User: Which surface does this nanobody cover on its target, a ParB/Sulfiredoxin domain-containing protein from leotiomyceta?

Target: MTPKEPYLLGLVRIRLANLKPDPMKHIQTAKVDQLVEGFRKFGCGNDINKHAIPALMDRASFRDALAQAGIQSFSLCDVEEGSQLLSLPDTEKLAILYGEHRLEAARRHLPADNRWWLVKVYDRSRFNKIHENQTW

Starting nanobody: QVQLQESGGGLVQAGGSLRLSCAVSGITVRDAMMYWYRQAPGKQRELVAIINYEGLRLYADSAKGRFTISRDNTKNTVYLQMDNLKPEDTAVYYCNADDDDDEYWGQGTQVTVSS

Modelled complex:
């Protein structure tokens, strides 16, 4: 199933160090432990589309990062083309929309030289963060 | 056992309104990323709206200004308020959840908008 997703800028592999979880999210240790055990037994599926972590980035910044990496942006709208690793400077952090337990489990499971996850990069300008938070 | 159950669909005249509900059990909607999708006959399923655990919301252009995603954490239920409905909104609407473990889908609810 390949749903049409508006404002999805691309589907790329991103190193875990470039992903920024919400620092205020409470991490349930038991849930992380279950995920790590599952990763050990069945594989983590870090390149499987349904396990992708949704994250935000400015459209211009994403375009610039692709250009610096030599990645053609046209090919990133296809799931098969989402196998490319987008190398980002250590200072570049993408705020994730979800997946903090998955991210923590991934940090524990993946070897240091291969710590990346498939990320659905959404256009940050299309999300209404402040107004939506005030209604809850 | 995780279950997502949509309701609130039906037949409505153009310009009318409907509120869809997605009652969720087995996971907590506050802790998940929740979606509404729709699929019209002969078309690819498309994303309509997203709400994450912080209340960040995203809407498809076709829904922007007319649809509102919301949730009630005490009822563990997600809503899609659809106003000023058009015949082009006719579709089966699906609730979808992504938690840290897996992805879950509801069975869908039919929305039919007559002119």
């Amino acid at each position: 199933m390949t749903p049409k997703e508006p404002y999805l800028l691309g589907l790329v592999r991103i190193r875990l160090a470039n992903l920024k979880p919400d620092p205020m999210k409470h991490i349930q240790t038991a849930k992380v432990d279950q995920l790590v055990e599952g990763f050990r037994k069945f594989g983590c599926g870090n390149d499987i589309n349904k396990h992708a972590i949704p994250a935000l980035m400015d459209r211009a910044s994403f375009r610039d990062a692709l250009a610096q990496a030599g990645i053609q942006s046209f090919s990133l709208c296809d799931v098969e083309e989402g196998s490319q690793l987008l190398s980002l400077p250590d200072t570049e952090k993408l705020a994730i929309l979800y997946g903090e337990h998955r991210l923590e489990a991934a940090r524990r499971h993946l070897p240091a030289d291969n710590r990346w996850w498939l990320v659905k990069v959404y256009d940050r300008s299309r999300f209404n963060k402040i107004h939506e938070n005030q209604t809850w | 056992q995780v279950q997502l159950q949509e309701s609130g669909g039906g037949l409505v005249q153009a310009g009318g309104s409907l509120r869809l509900s997605c009652a969720v059990s087995g996971i907590t909607v506050r802790d998940a990323m929740m979606y509404w999708y729709r699929q019209a006959p002969g078309k690819q399923r498309e994303l309509v709206a997203i709400i994450n655990y912080e209340g960040l919301r995203l809407y498809a252009d076709s829904a922007k200004g007319r649809f509102t995603i919301s949730r009630d954490n005490t009822k563990n239920t997600v809503y899609l308020q659809m106003d000023n409905l058009k015949p082009e909104d006719t579709a089966v609407y699906y609730c979808n959840a992504d938690d840290d473990d897996d992805e879950y889908w509801g069975q869908g609810t039919q929305v039919t908008v007559s002119s």

Model: It covers a hydrophobic patch around target P54, L97, Y98, Y122 and F127, bordered by charged residues including K31, K50 and R102. Numbering runs sequentially along each chain, without an antibody scheme. Every structure and binding effect here is computed rather than measured. Each mutant is compared with its parent, the best design so far.

User: Would M33V, D99M and D102S be a step backward?

Model: Yes, predicted binding worsens sharply. In the parent, M33 rests against target P54, L97 and Y98, D99's backbone bonds to target R102, and D102 pairs with target K50. The mutant has no reliable pose, and no single change can be blamed.

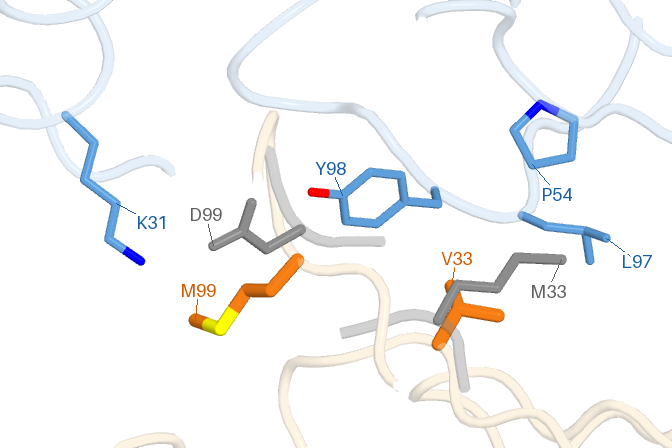
M33V and D99M near target K31, P54, L97 and Y98, with old side chains gray, new ones orange and target residues blue. Only one of the repeated predictions is pictured each time, with dashes for its possible hydrogen bonds; the text follows the consensus of the predictions, so the two can differ.

User: How does N52G stack up against the parent?

Model: Far behind in predicted binding. N52, in CDR2, hydrogen-bonds to the backbone of target L97. Glycine has no side chain to do so, and the mutant cannot be placed confidently, suggesting that asparagine anchors the loop.

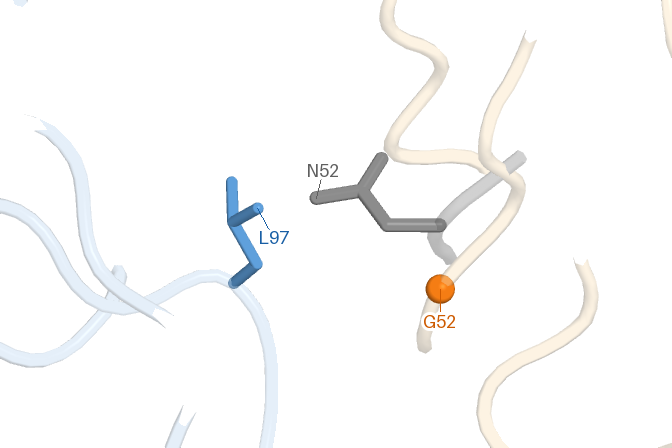
N52G beside target L97.

User: Would E54A with D98E bind better or worse?

Model: Far better, by prediction, so this becomes the parent. Alanine removes a negative charge near target D22, plausibly relieving repulsion. In CDR3, E98 loses D98's salt bridge to target R102, and binder D101 replaces D100 as target K31's salt-bridge partner. Neither change is tested alone.

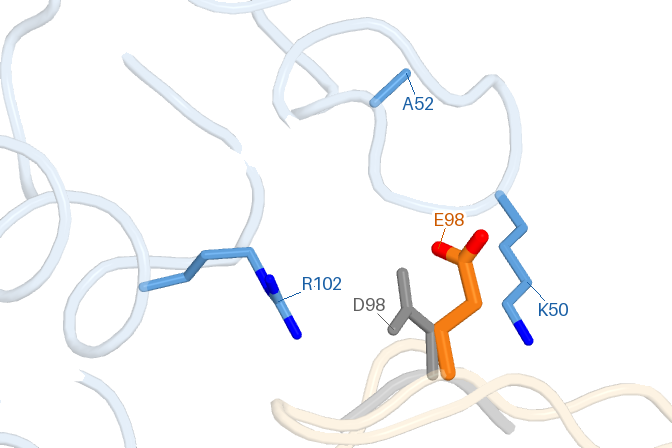
D98E near target K50, A52 and R102.

User: Are G55R, L58G and D99S likely to strengthen binding?

Model: No, they are predicted to weaken it greatly, leaving no dependable pose. Binder G55 and D99 only graze the target, whereas L58 lies against target Y7, R126 and F127. Losing that packing is one possible cause.

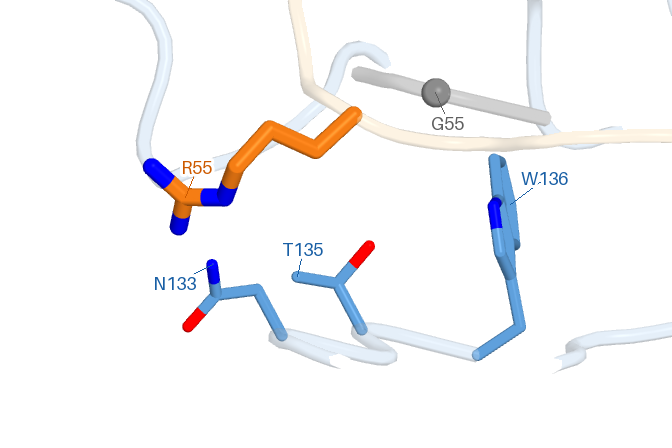
G55R near target N133, T135 and W136.

User: Would A32V set the binder back?

Model: No, the prediction is more like standing still, and the parent stays. Either side chain at this CDR1 position merely brushes target Y98. Neighbouring D31 loses its backbone bond to that tyrosine at little apparent cost.

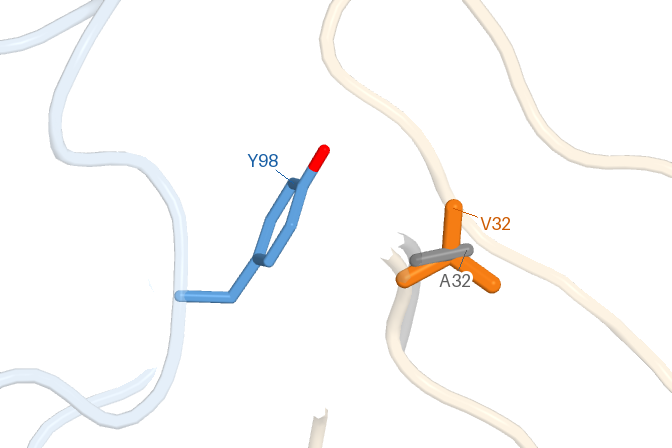
A32V beside target Y98.

User: How does D99F compare with the parent?

Model: Its modelled binding falls far behind. Like the aspartate, the ring hardly reaches target Y98. Binder D31 loses its bond to that tyrosine and D100 lets go of target H101, which may outweigh new salt bridges to target K25 and R102.

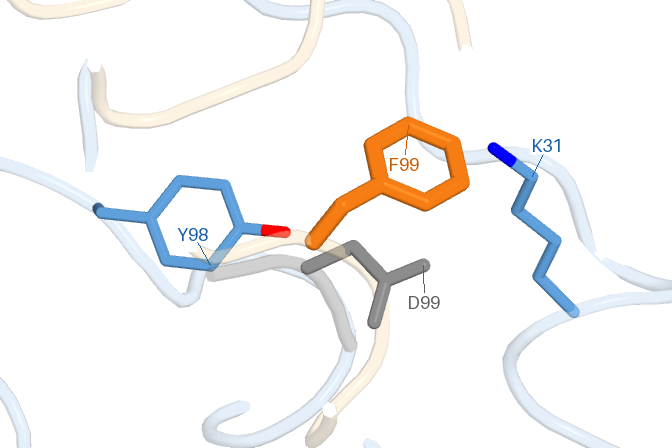
D99F near target K31 and Y98.

User: Would R57A bind better or worse?

Model: Better, as computed, and it is carried forward. This CDR2 position keeps its backbone bond to target N128. Binder I51 now packs against target I130, and G55 bonds to that residue's backbone. The smaller side chain may let the loop settle closer, although binder K64 approaches the like-charged target R126.

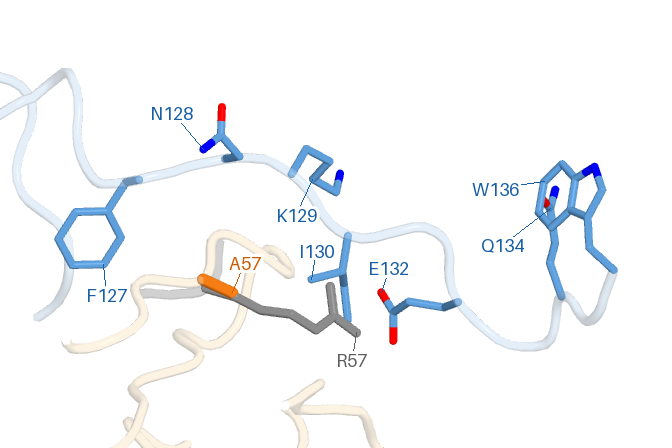
R57A near target F127, N128, K129, I130 and E132.

User: Is L56E with E98S likely to tighten binding?

Model: No, much weaker binding is expected. Binder position 56 still lies against target K129, and position 98 still skims target K50 and Y98. The contacts do not explain the drop.

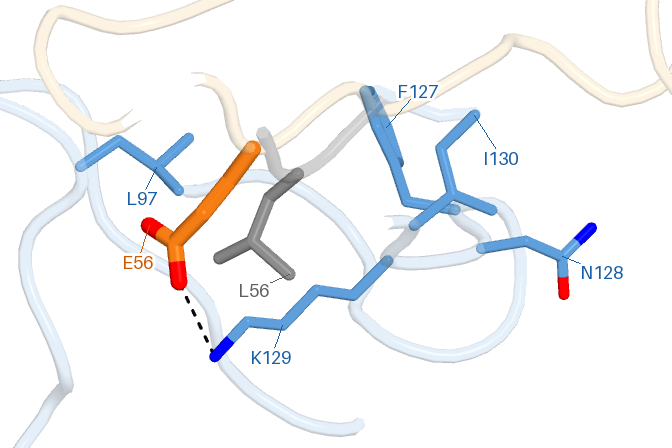
L56E near target L97, F127 and K129.

User: Would D31W with I50M be a step backward?

Model: Yes, predicted binding worsens. Tryptophan trades a backbone bond to target Y98 for packing against target K25, while methionine keeps isoleucine's contacts with target Y122 and F127. Binder M33 also slips off target P54, which may contribute.

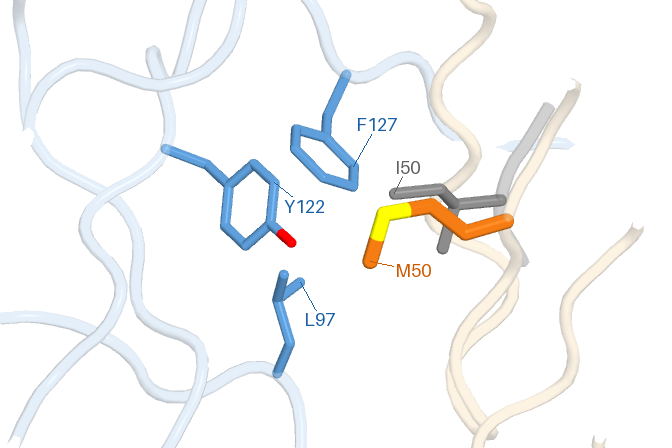
I50M near target L97, Y122 and F127.

User: How do Y53D, G55L and L58M together stack up?

Model: Ahead in predicted binding, making this the new parent. D53 forms a salt bridge with target K25, though it gives up tyrosine's hydrogen bond to target E100 and puts a like charge there. L55 keeps its backbone bond and adds packing against target K129, I130 and E132. M58 retains leucine's partners. The bridge and added packing could both help.

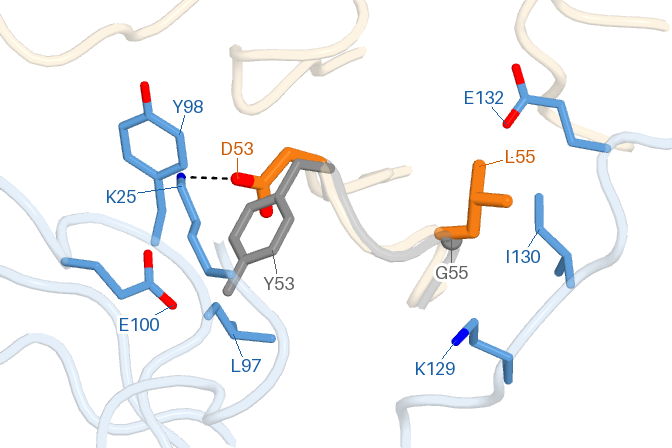
Y53D and G55L near target K25, E100, K129, I130 and E132.

User: Would D102G bind better or worse?

Model: Neither; the prediction is about the same, so the parent stays. The salt bridge to target K50 disappears, as does binder D100's backbone bond to target R102. Both seem dispensable, perhaps because water competes for such polar contacts.

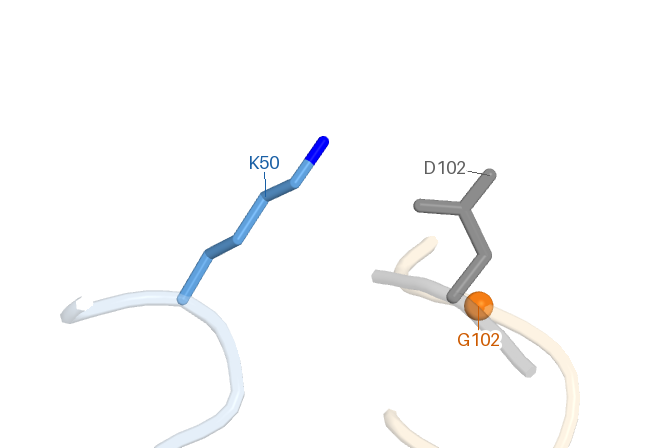
D102G beside target K50.

User: Are I50L and L55F likely to strengthen binding?

Model: No, they are predicted to be neutral and are not kept. L50 still meets target Y122 and F127, and F55 preserves leucine's contacts. Binder L56 adds contacts with target F127 and N128 without evident benefit. Both changed positions appear to accept another hydrophobic shape.

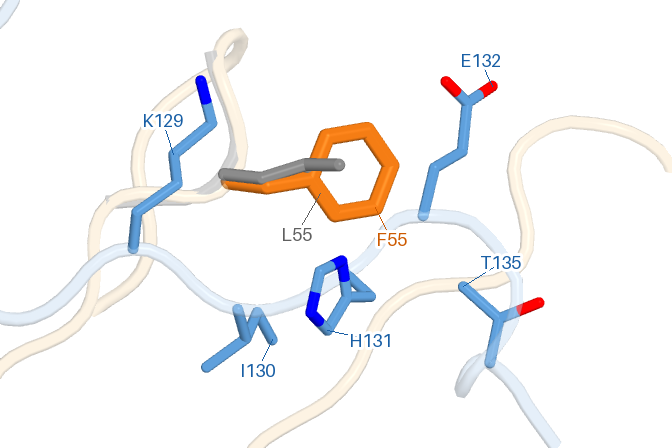
L55F near target K129, I130 and E132.

User: Would A32S with E98D lose ground?

Model: No, computed binding holds steady, and the parent remains. Serine, like alanine, scarcely meets target Y98. D98 regains the salt bridge to target R102, while target K31 switches from binder D101 to D100. This hints that E54A drove the earlier gain.

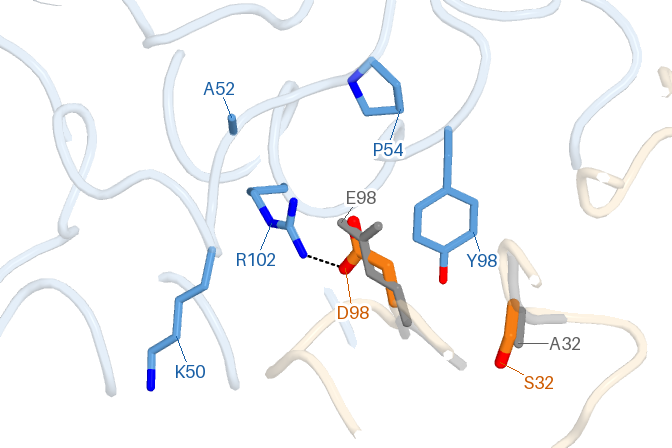
E98D and A32S near target K50, Y98 and R102.

User: Where does M33V alone stand against the parent?

Model: Far behind on predicted binding. Methionine reaches target P54, L97 and Y98, but the shorter, branched valine reaches only the tyrosine, which also loses its packing with binder D53. This CDR1 position apparently needs length to span the patch.

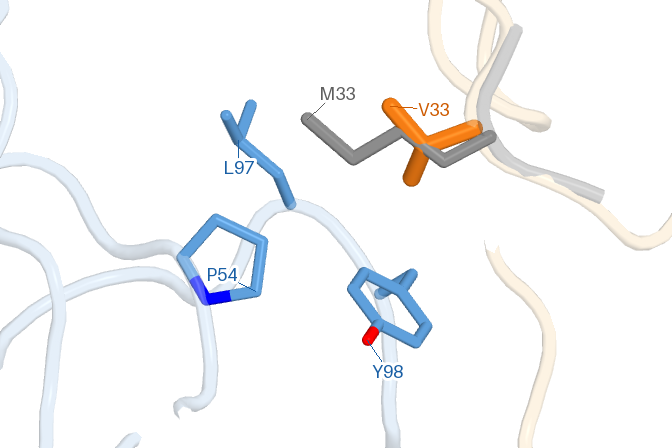
M33V near target P54, L97 and Y98.

User: Would A54E, M58E and E98D bind better or worse?

Model: Far worse, by prediction. E54 puts an acid back beside target D22, E58 loses packing with target R126, and D98 bridges to target R102. The pose shifts, pulling binder I51 and L55 off target I130. Since E98D is tolerated alongside A32S, the other two acids are likelier causes.

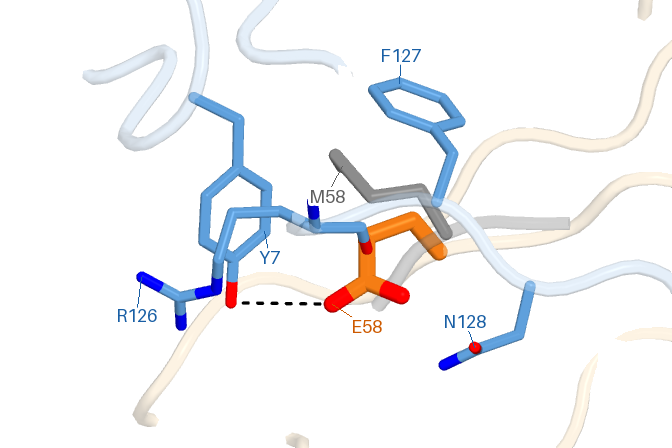
M58E near target Y7, R126 and F127.

User: Is I50N with A57D likely to improve binding?

Model: No, a large loss is predicted, with no trustworthy pose. In the parent, I50 sits against target Y122 and F127, while A57 touches target I130 and bonds to target N128's backbone. Polar replacements probably suit these hydrophobic neighbours poorly, though their effects cannot be separated.

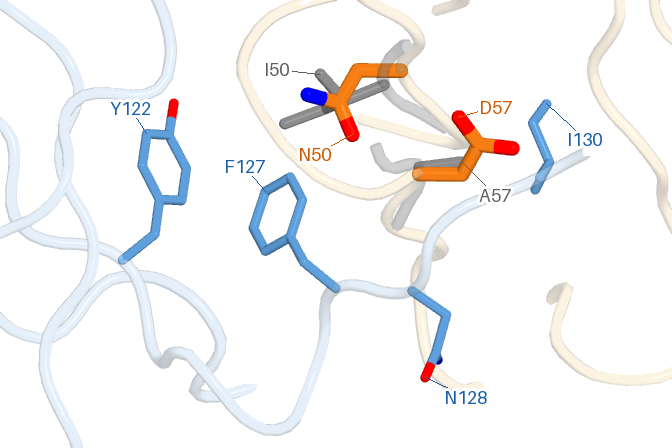
A57D and I50N laid onto the parent's pose, near target Y122, F127, N128 and I130.

User: Would D100Y, D101M and D102G be a step backward?

Model: No, modelled binding stays roughly level, and the parent is retained. Salt bridges to target K31 and K50 go, along with bonds to target H101 and R102. In exchange, binder Y100 and M101 pack against target Q34 and L35, and Y100 bonds to target Q34 and Y98. The new contacts may offset the losses.

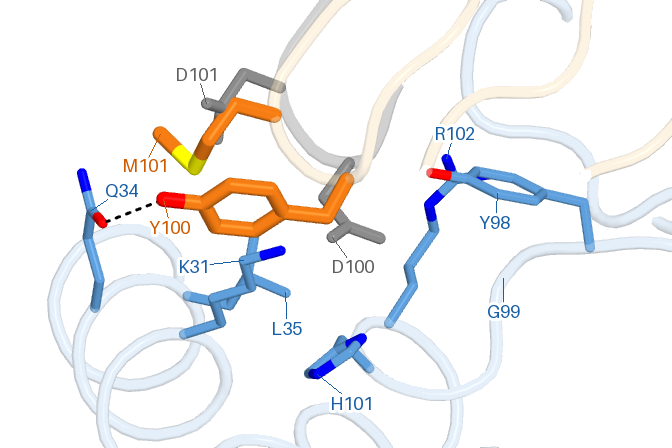
D100Y and D101M near target K31, Q34, L35, Y98 and H101.

User: Which design is best overall?

Model: The one carrying Y53D, E54A, G55L, R57A, L58M and D98E. Its interface is confidently modelled, and it is predicted to bind far better than the start.

Final nanobody: QVQLQESGGGLVQAGGSLRLSCAVSGITVRDAMMYWYRQAPGKQRELVAIINDALLAMYADSAKGRFTISRDNTKNTVYLQMDNLKPEDTAVYYCNAEDDDDEYWGQGTQVTVSS

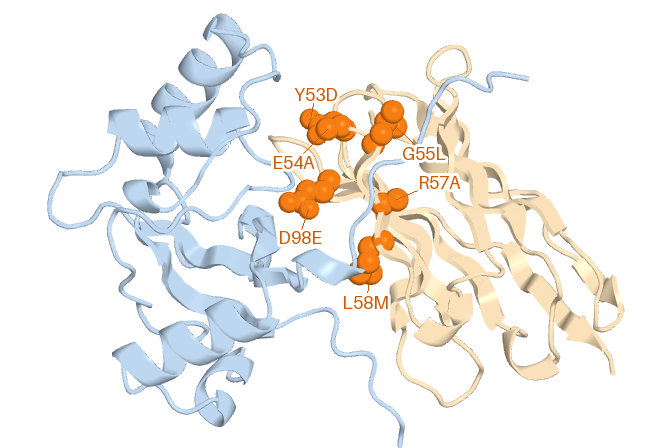
The final complex, with the target pale blue, the binder pale orange and side chains that differ from the start as orange spheres.

User: What does this target want from a binder?

Model: The predictions favor an interface carried by binder M33 and CDR2. Single changes give the clearest support: long, flexible methionine at 33 across the hydrophobic patch, asparagine at 52 for target L97's backbone, and alanine over arginine at 57, where the two backbones pair.

Grouped changes suggest hydrophobic side chains at binder 50, 55, 56 and 58, a small neutral one at 54, and aspartate at 53 facing target K25. CDR3 positions 100 to 102 accept either acids or the uncharged set tried.

The predictions disfavor shortening binder 33 or 52 and putting phenylalanine at 99. Less certainly, they argue against acids at 54 and 56 to 58, asparagine at 50 and glycine at 58.